# Mutating an antibody Fv against Aspergillus oryzae ubiquitin-related modifier 1

The starting design was an antibody Fv that sat across the helices, loops and C-terminal tail of ubiquitin-related modifier 1 from Aspergillus oryzae. Nothing here was measured: all structures and binding effects were computational predictions.

Target: MTTDTEINPESARPEAHGSLSVTVEFTGGLEMLFSNERKHSVTLPARLSDGGRPSISFLLEYLVKNVMKDERKELFMLEDNVRPGILVLINDADWELEGEEKYELQPADNIVFVSTLHGG

Starting design: VH: EVQLVQSGAEVKKPGSSVKVSCKASGGTDDDYIISWVRQAPGQGLEWMGVIIPIVDKANYAQKFQGRVTITADESTSTAYMELSSLRSEDTAVYYCARSESIFYPGESWGQGTLVTVSS VL: NFMLTQPHSVSESPGKTVTISCTRSSGSYRIILVQWYQQRPGSAPTTVIYEDSKRPSGVPDRFSGSIDSSSNSASLTISGLKTEDEADYYCQSIDYRSGRLVFGGGTKLTVL

Predicted complex (target, then binder):
Amino acid sequence: MTTDTEINPESARPEAHGSLSVTVEFTGGLEMLFSNERKHSVTLPARLSDGGRPSISFLLEYLVKNVMKDERKELFMLEDNVRPGILVLINDADWELEGEEKYELQPADNIVFVSTLHGG
Amino acid sequence: EVQLVQSGAEVKKPGSSVKVSCKASGGTDDDYIISWVRQAPGQGLEWMGVIIPIVDKANYAQKFQGRVTITADESTSTAYMELSSLRSEDTAVYYCARSESIFYPGESWGQGTLVTVSS
Amino acid sequence: NFMLTQPHSVSESPGKTVTISCTRSSGSYRIILVQWYQQRPGSAPTTVIYEDSKRPSGVPDRFSGSIDSSSNSASLTISGLKTEDEADYYCQSIDYRSGRLVFGGGTKLTVL
């Protein structure tokens, strides 16, 4: 068994065999959790170990584990999702329009996290 | 350093409205946040709400929902807080505060505006 | 439900050290991201500590802030107490479950 290569038109696409790059921005004070930098280039695997594609849920866990430099995770993430009062924009659209945490990331996506305050 | 100057004291009747202004000078950062905090005589500080001008978003404490409107005019570097249907319990000093973080009201505070509600 | 409890008043002599506590109400998540404000009579509040323990420019290093996880509390400590330190002091934190800012009830510091 010496060959694991098969010709597949989709194998020429970066996201099908390698990595997926997105831009993440933090505003409203959240940047303090991420080295005081507003904009981050984030590179993710194009495929997860289970064969699935990375979602916003995966991105959230990745950011907390690999990018965040502050121990106060509750200011960003609570119970496996963003805390109340954080707005999430996917390419300038509110994520409610895109499937929220289940949205599957696309190459060159721009994800913006805006900290706000909501009274309930 | 940013300085915040508020409009002068006002005396109002119950049922009327008041609009307090807060003008910033010395700052040019577009990523700022303006909070409004009030203090009744002999009482503590009470957060009323916030505006995030760059995303044109205002959020209010539930106690003031429906009665408060917070706005900002970027061209004049001025924020406004309007409180309607005034009651005697609204007698307080009203402060604006400016910061770069939503997590606290201010690194800079205005001098305060006394609003007295009496008949 | 989120409350920050401070002592109503504290007093101490000039040159001594005072500590003002700020305790998160029971049955809740930990206290984090605490600010401290000083307010003299007739004046606006000013920040003396932000982000738990940081001092703004111009605040003397005899002001310090800390978090104690075991008691779920924050503390403002003022060493080398001076008569001009006589003021009201407020803590403030975020209730990160509701996204609300909450102030403590305030502590009157008297310097005798």

H: and L: mark the binder's heavy and light chains, and unprefixed residues belong to the target. Numbering runs sequentially along each chain.

CDR-H3 occupied the centre. H:Ile102 made a backbone-to-backbone hydrogen bond with Gly28 and lay against Ser115, Thr116 and Leu117, while H:Phe103 met Gly29, Met32 and Leu75. H:Trp47, H:Val50, H:Asn59 and L:Leu101 gathered around Leu117. Salt bridges joined H:Asp31 to Arg38, L:Arg30 to Glu74, L:Asp52 to Arg72 and L:Arg97 to Glu79.

Each candidate was built on and compared with the baseline, meaning the best design up to that point.

## Candidate 1: L:D52W/L:G99F

L:D52W/L:G99F produced a large predicted loss and was dropped. L:Asp52 had paired with Arg72, and L:Gly99 had grazed Leu117 and His118. The mutant could not be placed reliably, so its contacts were uncertain. Removing the charge or crowding the tail could each have been responsible.

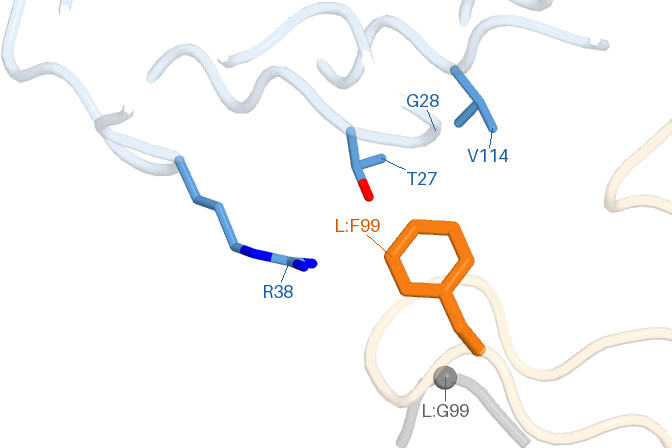
L:G99F with the old binder overlaid on the new pose, showing the old residue in gray, the new in orange, and target Thr27, Gly28, Arg38 and Val114 in blue. Dashes in these pictures mark polar contacts in a single prediction; some don't hold up in repeat predictions, and the text doesn't count them.

## Candidate 2: L:L33S/L:S98V

Predicted binding was essentially unchanged by L:L33S/L:S98V, and the baseline stayed. L:Leu33 had rested on Met32 and Leu75, which the smaller serine only brushed. L:Val98, like the serine before it, hardly reached His118. The leucine's packing therefore seemed dispensable.

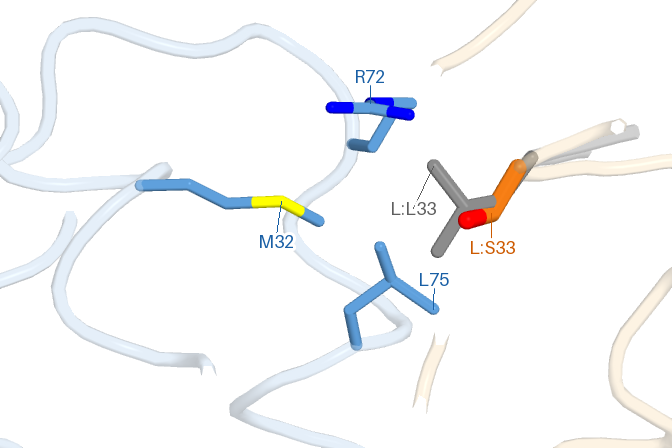
L:L33S beside target Met32, Arg72 and Leu75.

## Candidate 3: H:K57R/H:I102V

H:K57R/H:I102V ranked higher and became the baseline. Valine, a carbon shorter than isoleucine, stopped packing against Gly28 but kept the backbone bond and the contacts with Ser115 through Leu117. H:Arg57 in CDR-H2 only skimmed Leu87 and Asp94. Elsewhere, H:Gln62 and L:Arg100 reached Gly119 and Gly120, respectively. A better-seated tail may have helped, though neither mutation was tested alone.

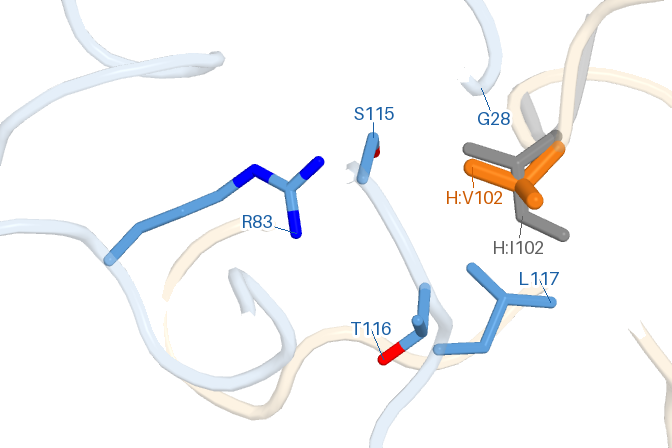
H:I102V among target Gly28, Arg83, Ser115, Thr116 and Leu117.

## Candidate 4: H:D31Q/H:V102W

H:D31Q/H:V102W ranked about level and was not kept. In CDR-H1, glutamine replaced the Arg38 salt bridge with a hydrogen bond. The tryptophan preserved the Gly28 backbone bond and reached Gly29, Leu75 and Arg83, but left Leu117. These exchanges may have cancelled out.

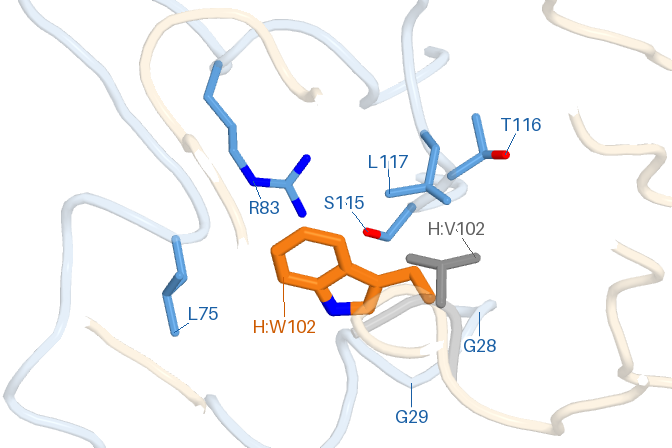
H:V102W with target Gly28, Gly29, Leu75, Arg83 and Ser115 through Leu117.

## Candidate 5: H:D31Y/L:Y96W

The modelled interface was no better or worse with H:D31Y/L:Y96W, so the baseline held. H:Tyr31 traded the Arg38 salt bridge for contact with Gly28, Val114 and the Ser115 backbone. In CDR-L3, L:Trp96 met Leu75 and Arg83 instead of Glu74 and Leu78. The binder shifted, apparently into a comparable fit.

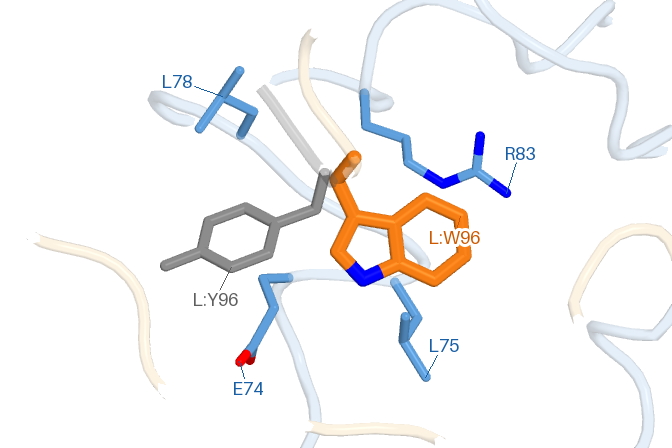
L:Y96W near target Glu74, Leu75, Leu78 and Arg83.

## Candidate 6: L:I32F/L:L101V

L:I32F/L:L101V gave a slight predicted gain and was carried forward. In CDR-L1, L:Ile32 had covered Arg72, Glu74 and Leu75, whereas phenylalanine merely grazed Arg72. L:Val101 likewise drew back from Leu117. Those losses did not explain the gain, although L:Ile94 now met Leu117 and L:Tyr96 met Arg83.

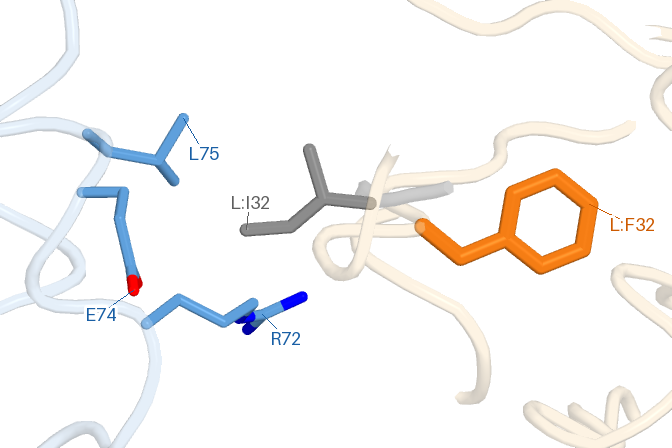
L:I32F beside target Arg72, Glu74 and Leu75.

## Candidate 7: L:L33G/L:R97I

With L:L33G/L:R97I, predicted binding stayed about the same, and neither mutation was retained. Glycine gave up the leucine's contact with Met32, while L:Ile97 remained at the fringe of His118. The salt bridge from L:Asp52 to Arg72 also disappeared, suggesting that it was not essential.

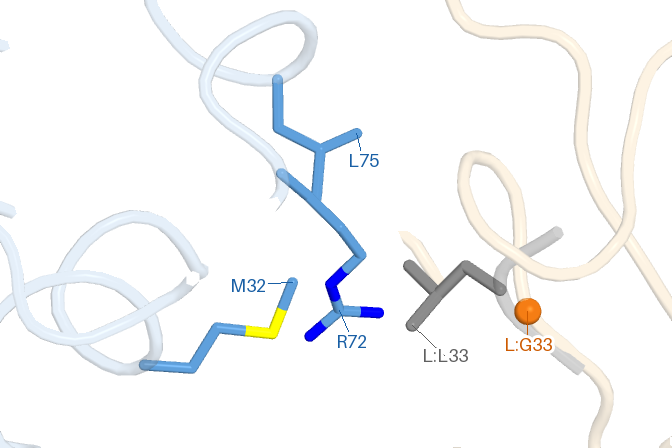
L:L33G with target Met32, Arg72 and Leu75.

## Candidate 8: H:V102H/L:S98Y

H:V102H/L:S98Y reduced predicted binding and was discarded. Histidine kept the Gly28 bond and added one to the Ser115 backbone, but lost valine's packing with Thr116 and Leu117. L:Tyr98 leaned on Gly120, which serine had only skimmed. A polar ring may have suited this site less than a nonpolar side chain, but the tyrosine could also have contributed.

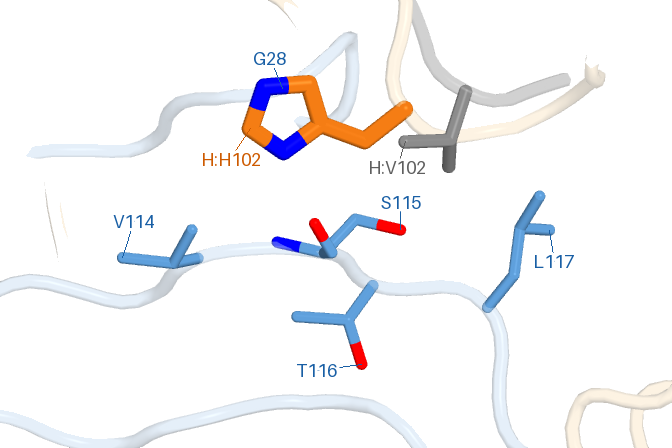
H:V102H among target Gly28 and Val114 through Leu117.

## Candidate 9: H:I54T/L:E51W

H:I54T/L:E51W left the ranking much as it was and was set aside. Threonine lost the isoleucine's faint contact with Val114. In CDR-L2, tryptophan kept the glutamate's Met32 contact, added target Leu33 and Leu75, and hydrogen-bonded to Asp70. Heavy-chain contacts lost at Gly28 and Leu117 may have offset that wider coverage.

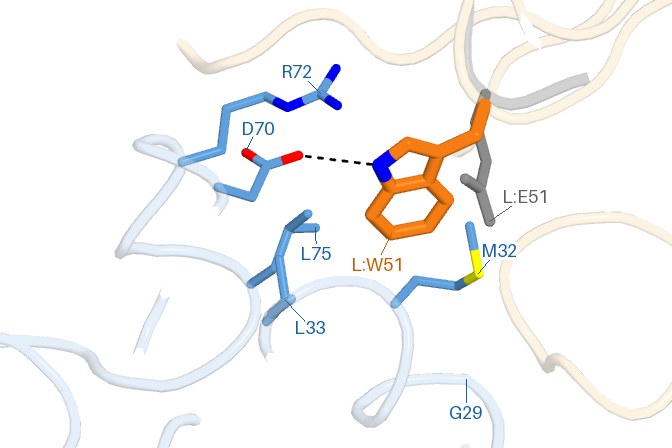
L:E51W near target Gly29, Met32, Leu33, Asp70, Arg72 and Leu75.

## Candidate 10: H:F103W/L:D52W

With H:F103W/L:D52W, the modelled interface deteriorated sharply, and the baseline stood. H:Phe103 had nestled among Gly29, Met32, Leu75 and Arg83, and L:Asp52 had paired with Arg72. No dependable placement emerged for the mutant. Candidate 1 shared L:D52W, making it the likelier culprit, though it was never isolated.

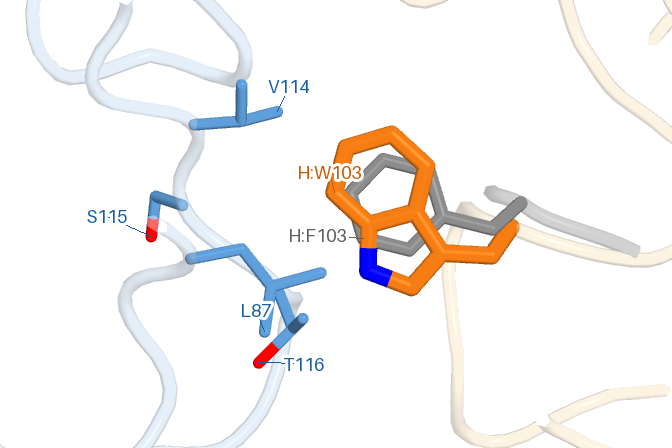
H:F103W with the old binder overlaid on the new pose, near target Leu87, Val114, Ser115 and Thr116.

## Candidate 11: H:V55L/L:F32L

H:V55L/L:F32L ranked lower and was not adopted. In CDR-H2, H:Val55 had spanned Leu87 and Val114, but leucine held only Val114. L:Leu32 engaged Arg72, Glu74 and Leu75 more fully than phenylalanine had. Valine's compact branching perhaps fitted the target's strands better, although the two effects could not be separated.

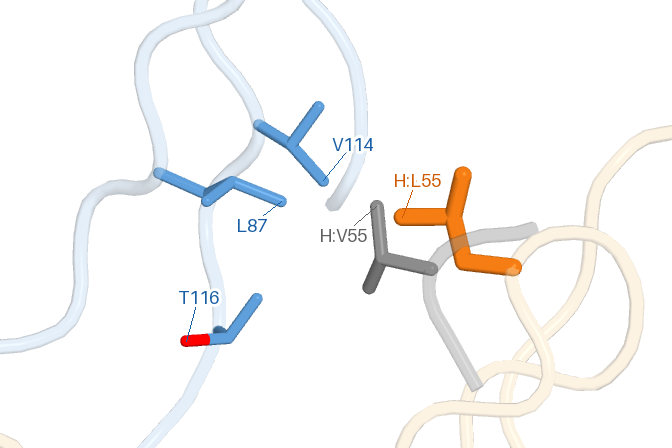
H:V55L beside target Leu87, Val114 and Thr116.

## Candidate 12: H:I52V/L:R100E

H:I52V/L:R100E improved predicted binding and became the baseline. H:Val52 in CDR-H2 kept the isoleucine's contact with Thr116, and neither L:Arg100 nor L:Glu100 touched the target consistently. H:Phe103 gained Leu117, while L:Tyr96 lost Arg83. Subtle repacking or the charge reversal may have mattered, but the contacts offered no clear explanation.

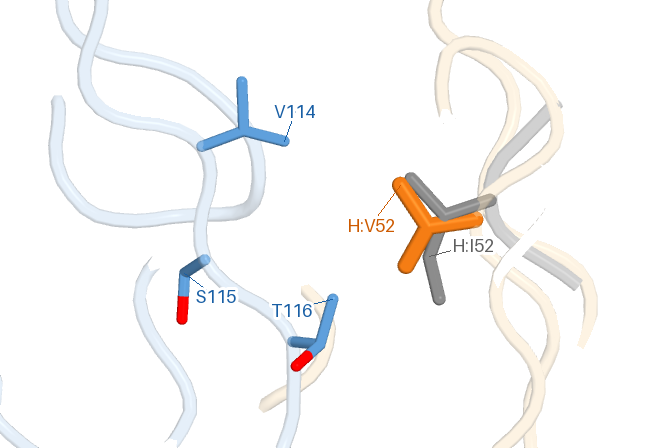
H:I52V with target Val114, Ser115 and Thr116.

## Candidate 13: L:F32I/L:V101L

L:F32I/L:V101L, which reversed candidate 6, brought no appreciable predicted change and was not kept. Isoleucine extended the Arg72 contact to Glu74 and Leu75, and leucine closed back onto Leu117. Possibly in exchange, H:Phe103 left Leu117 and H:Glu100 lost a backbone bond to Gly29.

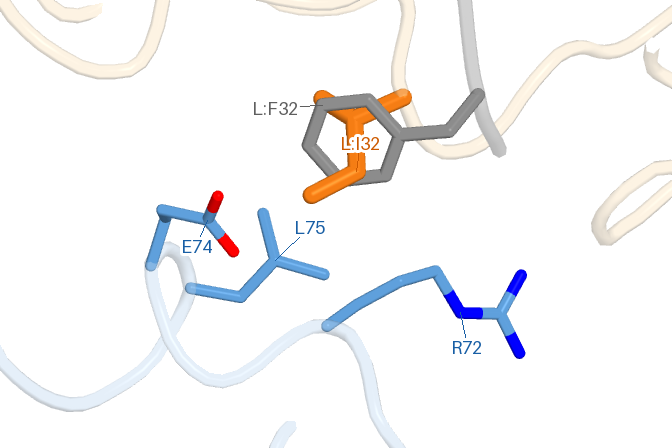
L:F32I near target Arg72, Glu74 and Leu75.

## Candidate 14: L:I31L/L:F32I

L:I31L/L:F32I ranked slightly higher and took over as the baseline. L:Ile32 added Leu75 to the existing Arg72 contact, while L:Leu31, like its predecessor, had no lasting target contact. L:Arg30 bonded to the Glu71 backbone and L:Arg97 paired with Glu79, but H:Asp31 lost its Arg38 salt bridge. Since L:F32I also appeared in the neutral candidate 13, the accompanying mutations probably mattered.

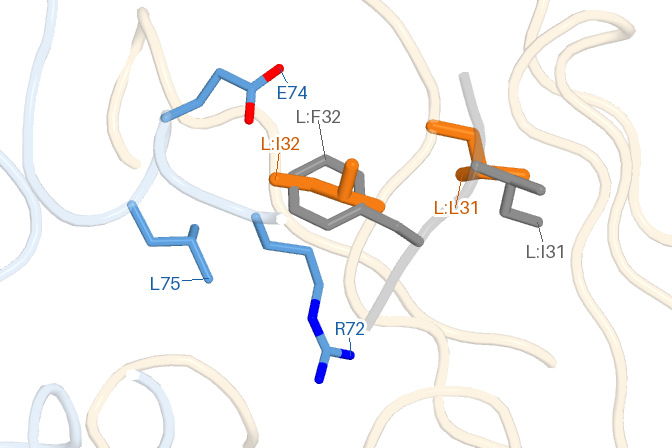
L:I31L/L:F32I with target Arg72, Glu74 and Leu75.

## Candidate 15: H:S101G/L:G99S

H:S101G/L:G99S greatly reduced predicted binding and was rejected. H:Gly101 brushed Gly29, Glu31 and Met32, where serine had brushed Gly28 and Gly29. L:Ser99 left the glycine's place near the tail and hydrogen-bonded to the backbones of Pro84 and Gly85. The binder shifted, pulling H:Trp47 and H:Val50 off Leu117 and H:Ile33 off Gly28. The new polar contacts apparently could not replace that packing.

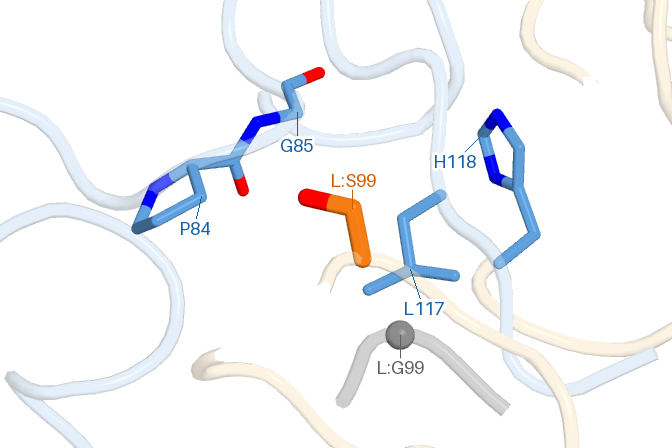
L:G99S among target Pro84, Gly85, Leu117 and His118.

## The resulting design

Candidate 14 was the best overall, ranking far above the start with a confidently predicted interface. It carried H:I52V/H:K57R/H:I102V/L:I31L/L:R100E/L:L101V, with L:Ile32 restored.

Final design: VH: EVQLVQSGAEVKKPGSSVKVSCKASGGTDDDYIISWVRQAPGQGLEWMGVIVPIVDRANYAQKFQGRVTITADESTSTAYMELSSLRSEDTAVYYCARSESVFYPGESWGQGTLVTVSS VL: NFMLTQPHSVSESPGKTVTISCTRSSGSYRLILVQWYQQRPGSAPTTVIYEDSKRPSGVPDRFSGSIDSSSNSASLTISGLKTEDEADYYCQSIDYRSGEVVFGGGTKLTVL

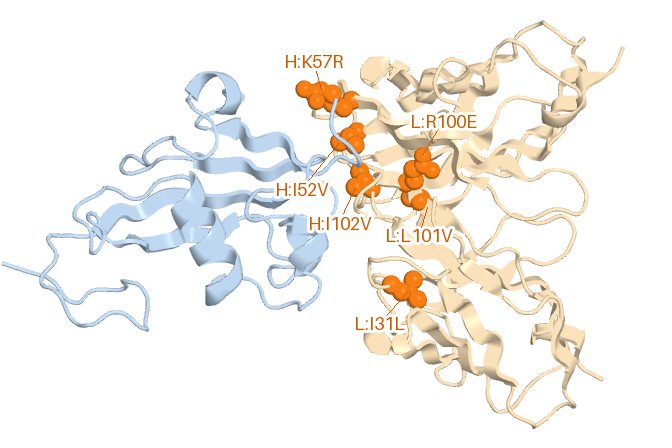
The final complex, with the target pale blue, the binder pale orange and side chains that differ from the start as orange spheres.

## What this target wants from a binder

The predictions favored a largely nonpolar centre gripping the Gly28 loop and the stretch from Val114 to His118. H:Glu100 and H:Val102 supplied backbone bonds to Gly29 and Gly28, and the ring of H:Phe103 linked that loop to Leu75 and Leu117. H:Trp47, H:Val50 and L:Ile94 surrounded Leu117, while polar H:Asn59 held the tail's backbone. Compact branched side chains suited H:Val52, H:Val55 and H:Val102, although every mutation was judged as part of a pair.

At the rim, the favored design placed aliphatic L:Ile32 against Leu75 and matched Glu74, Arg72 and Glu79 with L:Arg30, L:Asp52 and L:Arg97. Individual rim contacts appeared more forgiving, and adding bulk for extra contacts did not reliably help.

The predictions argued most strongly against pairs that put tryptophan in place of L:Asp52 or a side chain on L:Gly99, and less strongly against those containing H:V102H or H:V55L. Overall, they favored modest changes that kept Leu117 enclosed and the Gly28 backbone bond intact.